User: What surface does this antibody Fv cover on its target, a DUF3303 domain-containing protein from Alphaproteobacteria?

Target: MRMMMRFSIPVERGNEAFEDGTLGQVIQTVITETKAEAAYFMLEGGERTGYIFFDLEDVALLPKWNEIMFAALDAAIDVVPALTFDDLKRGLSS

Starting Fv: VH: QVQLVQSGAEVKKPGASVKVSCKASGYTSDDYYLHWVRQAPGQGLEWMGETLFKYGFTTYNEKFKGKATMTRDTSTSTAYMELSSLRSEDTAVYYCTIKPLRGGFRVYWGQGTLVTVSS VL: DIVMTQTPLSLSVTPGQPASISCRSSQSLTDFFFGAFLEWYLQKPGQSPKLLIYKGSNRASGVPDRFSGSGSGTDFTLKISRVEAEDVGVYYCFQTAQIPYTFGQGTKLEIK

Advisor: It covers a largely helical surface, where nonpolar Leu23, Ile27 and Ile68 lie among polar and charged residues. All structures and binding effects here come from computer models, not measurements. Binder residues are marked HC (heavy chain) or LC (light chain), unmarked residues are the target's, and numbering is sequential along each chain.

User: What happens with HC Tyr55→Asn and LC Phe34→Trp?

Advisor: HC Tyr55, in CDR-H2, hydrogen-bonds to Glu67, while LC Phe34, in CDR-L1, rests against Leu23, Gly24 and Ile27. Predicted affinity falls sharply, so the starting design remains the running best. The mutant has no reliable pose, and either mutation could be responsible.

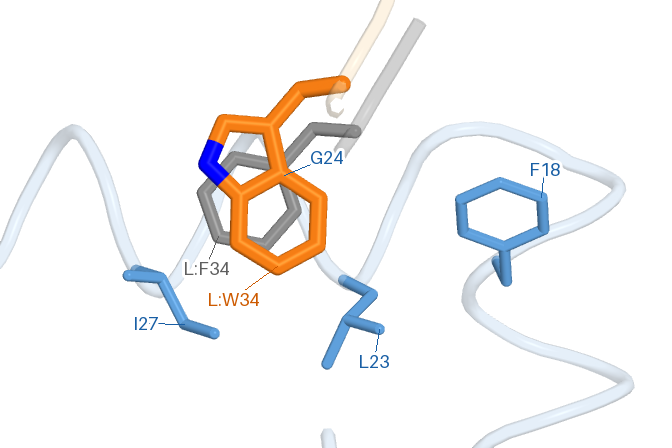
LC Phe34→Trp near Leu23, Gly24 and Ile27, with the old side chain gray, the new one orange and target residues blue. The close-ups each come from a single predicted structure, whose polar contacts are dashed; the discussion ignores those that don't recur across predictions.

User: And HC Gly104→Arg?

Advisor: This CDR-H3 glycine grazes Asp20. Predicted affinity decreases, and the mutation is dropped. No dependable pose emerges; perhaps the loop needs glycine's flexibility or small size.

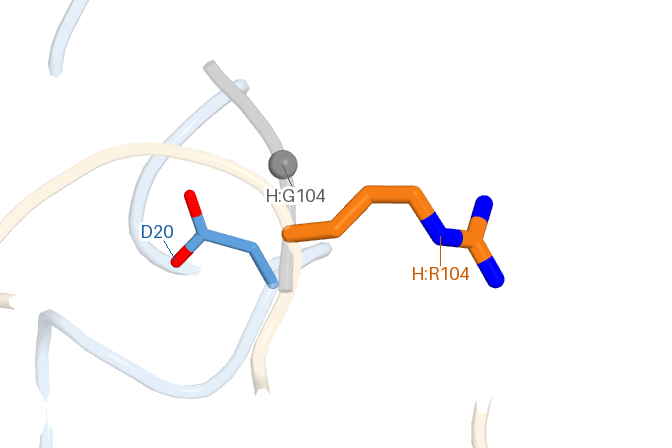
HC Gly104→Arg beside Asp20.

User: What about LC Phe37→Asp with LC Lys55→Trp?

Advisor: LC Phe37 lies against Gly24 and Gln25, and LC Lys55, in CDR-L2, touches Gly21 and hydrogen-bonds to the Phe18 backbone. The predicted effect is strongly negative. The binding geometry is uncertain, but losing either the ring's packing or the lysine's bond could be costly.

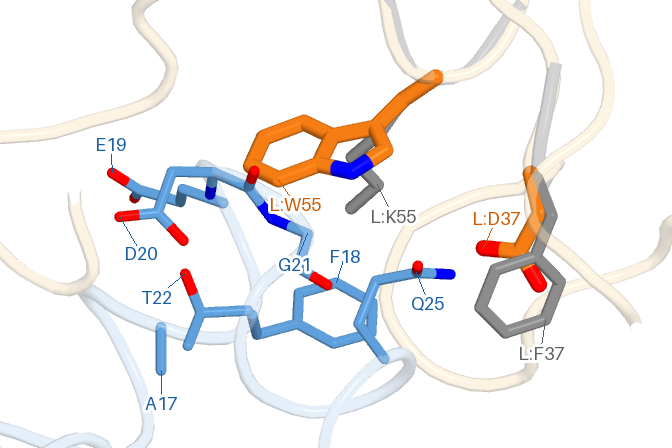
LC Phe37→Asp and LC Lys55→Trp laid onto the earlier pose, near Phe18, Gly21 and Gln25.

User: How do HC Phe57→Asp and LC Phe37→Gln fare?

Advisor: HC Phe57, in CDR-H2, contacts Pro63 and Lys64, and LC Phe37 covers Gly24 and Gln25. Predicted affinity falls. The mutant cannot be placed confidently, possibly because two packing rings give way to polar groups.

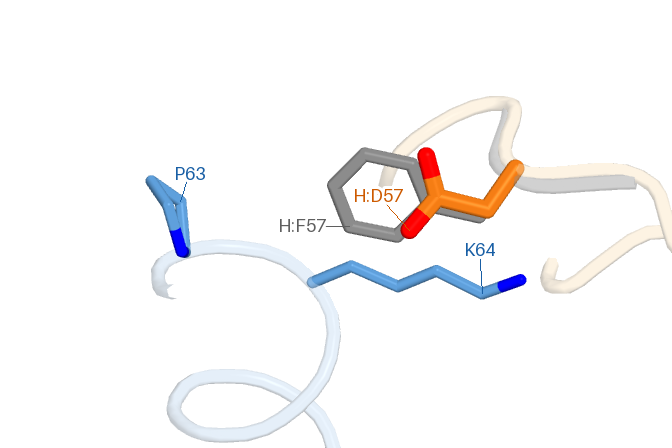
HC Phe57→Asp laid onto the earlier pose, beside Pro63 and Lys64.

User: HC Leu101→Gln and LC Ala97→Asn?

Advisor: HC Leu101, in CDR-H3, touches Ala72 and bonds through its backbone to Arg13. LC Ala97, in CDR-L3, makes a backbone hydrogen bond to Gln28. The predicted effect is negative. HC Gln101 keeps its contacts, but LC Asn97 only brushes Gln28, and HC Thr59 loses its bond to Lys64. The missing bonds may explain the decline.

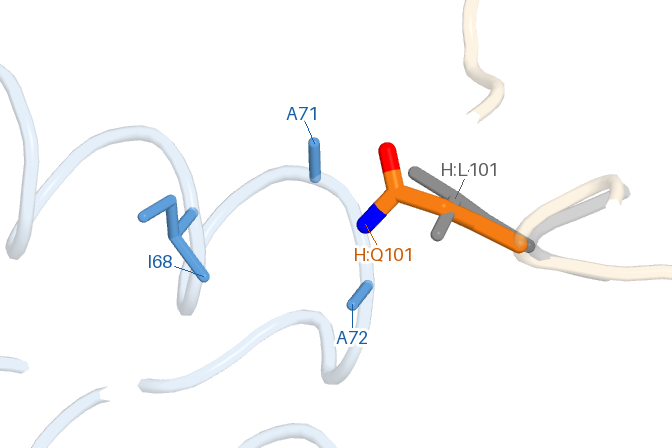
HC Leu101→Gln near Ile68, Ala71 and Ala72.

User: What do HC Tyr33→Phe and LC Lys55→Arg do?

Advisor: HC Tyr33, in CDR-H1, skims Ile68, and LC Lys55 bonds to the Phe18 backbone. Predicted affinity is essentially unchanged, so neither is kept. HC Phe33 packs against Ile68, and LC Arg55 bonds to the backbones of Phe18 and Glu19. These conservative changes seem tolerated, though the added contacts bring no clear benefit.

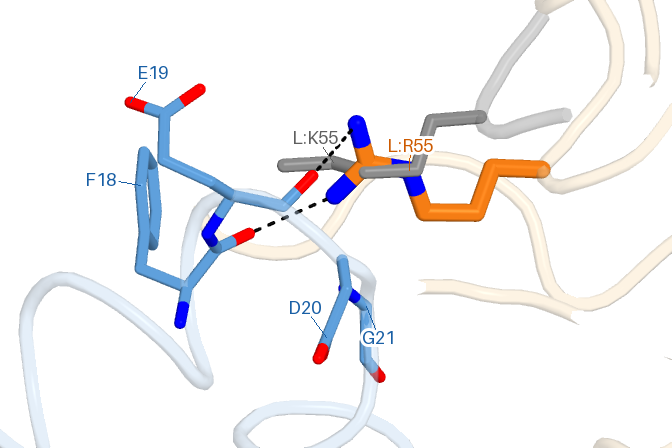
LC Lys55→Arg alongside Phe18, Glu19, Asp20 and Gly21.

User: And HC Arg102→Asp with LC Phe37→Ile?

Advisor: HC Arg102, despite lying against the like-charged Arg13, forms a salt bridge with Asp74 and bonds to the Ala71 backbone. LC Phe37 meets Gly24 and Gln25. Predicted affinity decreases greatly. There is no trustworthy pose, but aspartate would forfeit the bridge and might repel Asp74; losing the ring may also matter.

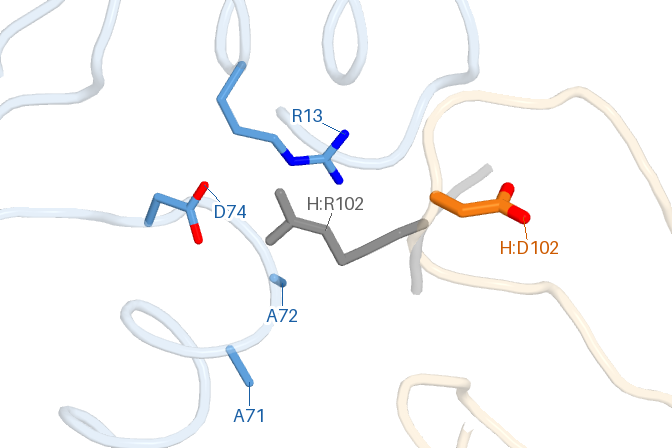
HC Arg102→Asp among Arg13, Ala71, Ala72 and Asp74.

User: What about LC Phe34→Trp alone?

Advisor: The phenylalanine sits on Leu23, Gly24 and Ile27. Predicted affinity falls. Tryptophan keeps those contacts and reaches Phe41, while HC Phe105 gains Gly21, but HC Leu101 loses its bond to Arg13. The bulkier ring may disturb the fit elsewhere.

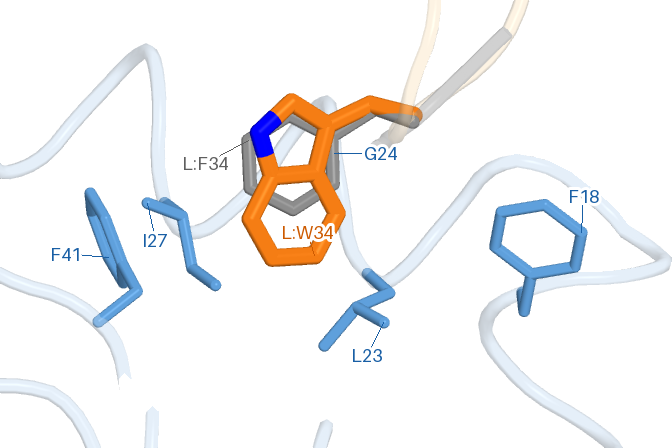
LC Phe34→Trp with Leu23, Gly24, Ile27 and Phe41.

User: HC Phe57→Lys and LC Phe37→Leu?

Advisor: The HC ring contacts Pro63 and Lys64, the LC ring Gly24 and Gln25. Predicted affinity falls steeply, leaving the starting design as the running best. No convincing pose forms. A positive charge near Lys64 could be unfavorable, and leucine may not replace a flat ring.

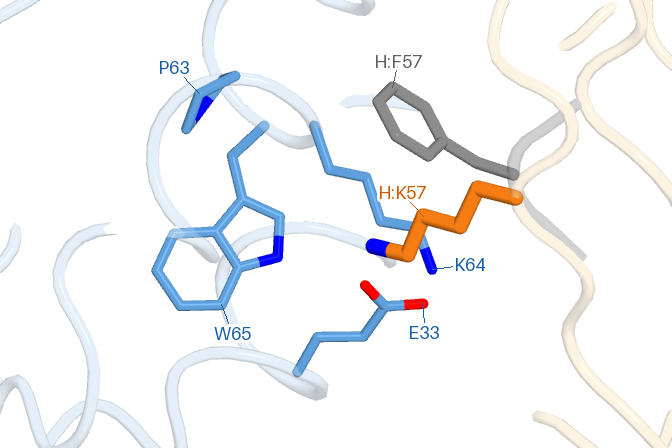
HC Phe57→Lys laid onto the earlier pose, near Glu33, Pro63, Lys64 and Trp65.

User: How does LC Phe32→Trp fare?

Advisor: This CDR-L1 phenylalanine has no consistent target contact. Predicted affinity rises sharply, and this mutant becomes the running best. Tryptophan reaches Met42 and Leu43, and the pose shifts. HC Tyr33 now hydrogen-bonds to Thr29 and the Gln25 backbone, while CDR-H2 loses its Pro63 contact and bonds to Glu67 and Lys64. The larger ring probably anchors the Fv on an additional hydrophobic patch.

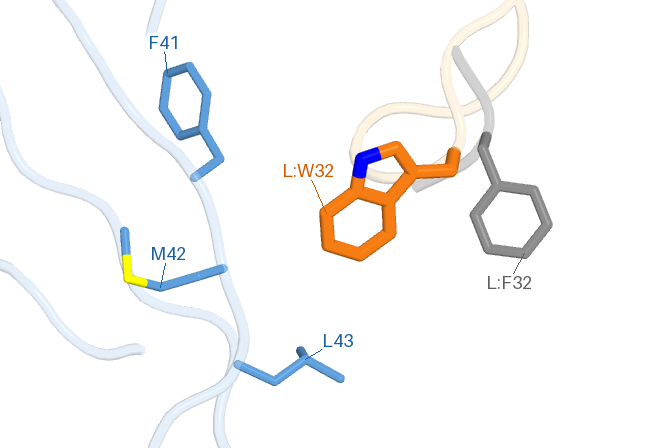
LC Phe32→Trp near Phe41, Met42 and Leu43, with the old binder laid onto the new pose.

User: What about LC Ile99→Tyr and LC Tyr101→Arg?

Advisor: In CDR-L3, LC Ile99 grazes Thr32, and LC Tyr101 packs against and hydrogen-bonds to Gln28. Predicted affinity increases, and both are kept. LC Arg101 retains the bond, while LC Tyr99 brushes Gln28, Thr29 and Thr32. The benefit may be indirect, as the LC Thr96 backbone gains a bond to Gln28 and HC Phe57 reaches Thr29.

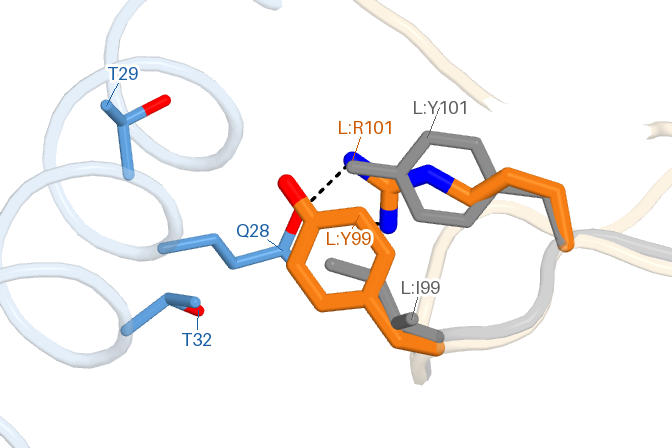
LC Ile99→Tyr and LC Tyr101→Arg beside Gln28, Thr29 and Thr32.

User: And HC Tyr55→Thr with HC Arg102→His?

Advisor: HC Tyr55 now lies across Lys64, Glu67 and Ile68, and HC Arg102 still pairs with Asp74. The predicted effect is negative, so neither is kept. HC Thr55 touches only Ile68. HC His102 keeps the Ala71 bond and meets Ala72, but lacks the salt bridge. Either loss could contribute.

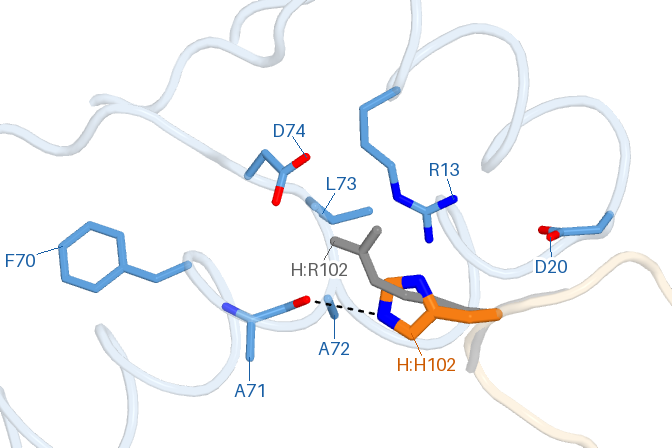
HC Arg102→His near Arg13, Ala71, Ala72 and Asp74.

User: What does LC Gly35→Asn do?

Advisor: This CDR-L1 glycine lightly touches Phe18. Predicted affinity decreases steeply, and the running best stands. Asparagine finds no stable contact, and the pose shifts: HC Tyr33 loses its bonds to Gln25 and Thr29, while CDR-H2 regains some earlier contacts. Glycine may permit a loop shape that supports the running best's pose.

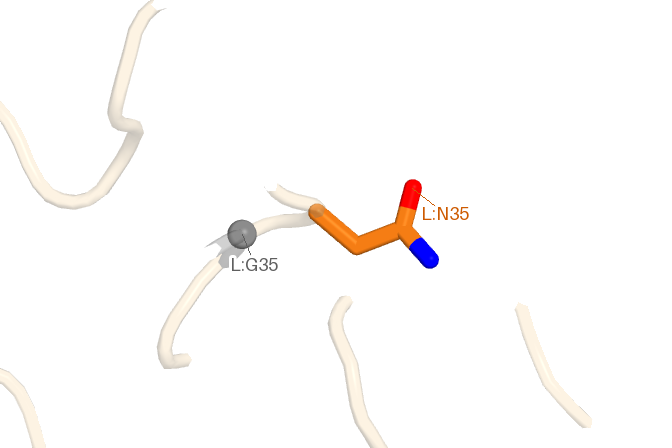
LC Gly35→Asn, with the old binder laid onto the new pose and no target residue close enough to draw.

User: HC Phe57→Val and HC Lys99→Asn?

Advisor: HC Phe57 contacts Thr29, Glu33, Lys64, Trp65 and Ile68, while HC Lys99, in CDR-H3, skims Gln25. The predicted effect is positive, and both join the running best. HC Val57 touches only Glu33, and HC Asn99 hydrogen-bonds to Gln25. That bond may outweigh the lost packing, though neither mutation is tested alone.

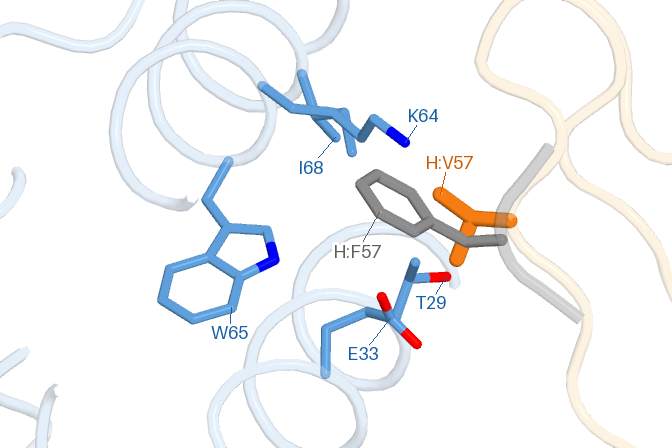
HC Phe57→Val among Thr29, Glu33, Lys64, Trp65 and Ile68.

User: How about HC Tyr55→Phe with HC Phe105→Lys?

Advisor: HC Tyr55 rests on Lys64, Glu67 and Ile68, and HC Phe105, in CDR-H3, on Asp20. Predicted affinity rises, and both are carried forward. HC Phe55 packs against Glu67, Ile68 and Ala71, and its backbone bonds to Lys64. HC Lys105 stays against Asp20. Elsewhere, HC Leu101 gains Thr22 and LC Trp32 loses Leu43. Better ring packing or charge complementarity may help, although no new salt bridge appears.

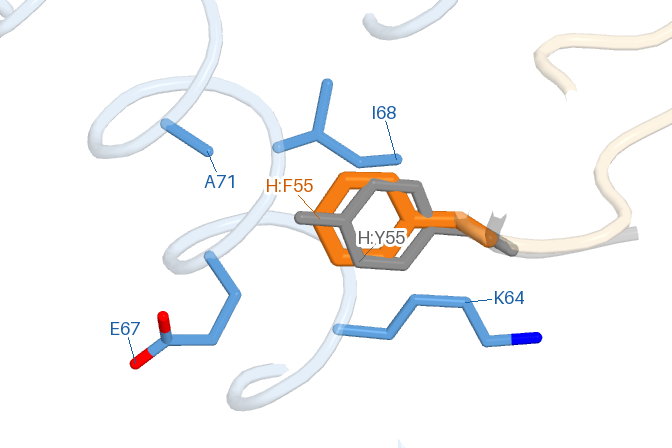
HC Tyr55→Phe with Lys64, Glu67, Ile68 and Ala71.

User: What happens with LC Phe37→Ser and LC Arg101→Ala?

Advisor: LC Phe37 now only brushes Gly24 and Gln28, and LC Arg101 hydrogen-bonds to Gln28. Predicted affinity decreases, so both mutations are dropped. Neither small side chain holds a target contact, and HC Tyr33 loses its Gln25 bond. New CDR-H3 backbone bonds to Asp20 and Thr22 apparently do not compensate.

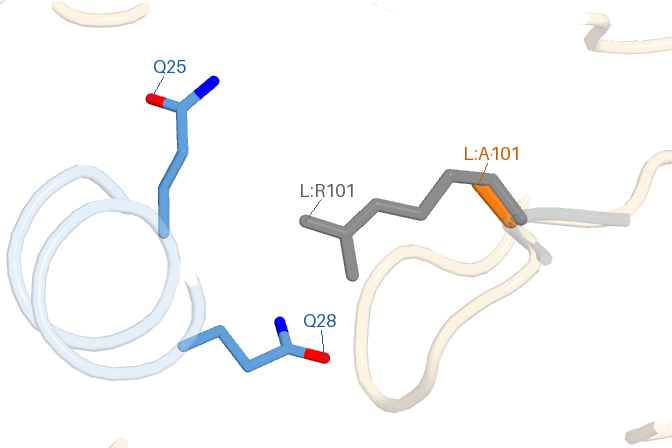
LC Arg101→Ala near Gln25 and Gln28.

User: Which design is best overall?

Advisor: It combines LC Phe32→Trp, LC Ile99→Tyr, LC Tyr101→Arg, HC Tyr55→Phe, HC Phe57→Val, HC Lys99→Asn and HC Phe105→Lys. Its predicted affinity is far above the starting design's, and its interface is confidently modelled.

Final Fv: VH: QVQLVQSGAEVKKPGASVKVSCKASGYTSDDYYLHWVRQAPGQGLEWMGETLFKFGVTTYNEKFKGKATMTRDTSTSTAYMELSSLRSEDTAVYYCTINPLRGGKRVYWGQGTLVTVSS VL: DIVMTQTPLSLSVTPGQPASISCRSSQSLTDWFFGAFLEWYLQKPGQSPKLLIYKGSNRASGVPDRFSGSGSGTDFTLKISRVEAEDVGVYYCFQTAQYPRTFGQGTKLEIK

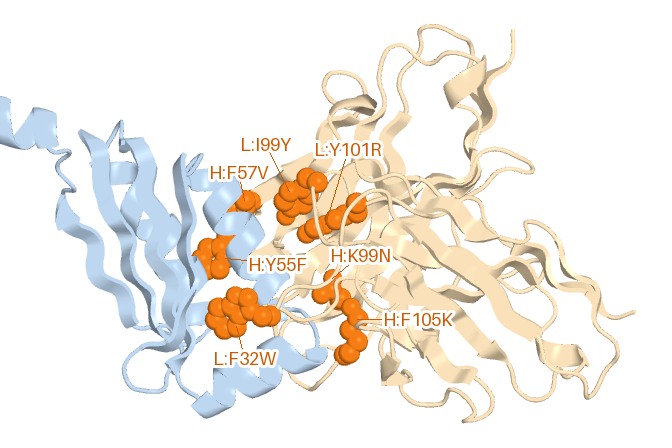
The final complex, with the target pale blue, the binder pale orange and the mutated side chains as orange spheres.

User: What does this target want from a binder?

Advisor: The predictions favor aromatic CDR-L1 residues over Leu23, Ile27, Phe41 and Met42: LC Trp32, the only gain isolated to one mutation, beside LC Phe33 and LC Phe34. They favor hydrogen-bonding partners for Gln25, Gln28 and Thr29, supplied by HC Tyr33, HC Asn99, LC Arg101 and the CDR-L3 backbone. Nonpolar HC Leu52, HC Phe55 and HC Leu101 cover Ile68, Ala71 and Ala72, while positive HC Arg102 and HC Lys105 face Asp74 and Asp20.

They disfavor enlarging LC Phe34 or putting larger residues in place of LC Gly35 and HC Gly104. Paired mutations also suggest, less firmly, avoiding charge at HC position 57, loss of the Asp74 salt bridge, and removal of the rings at HC position 55 and LC position 37.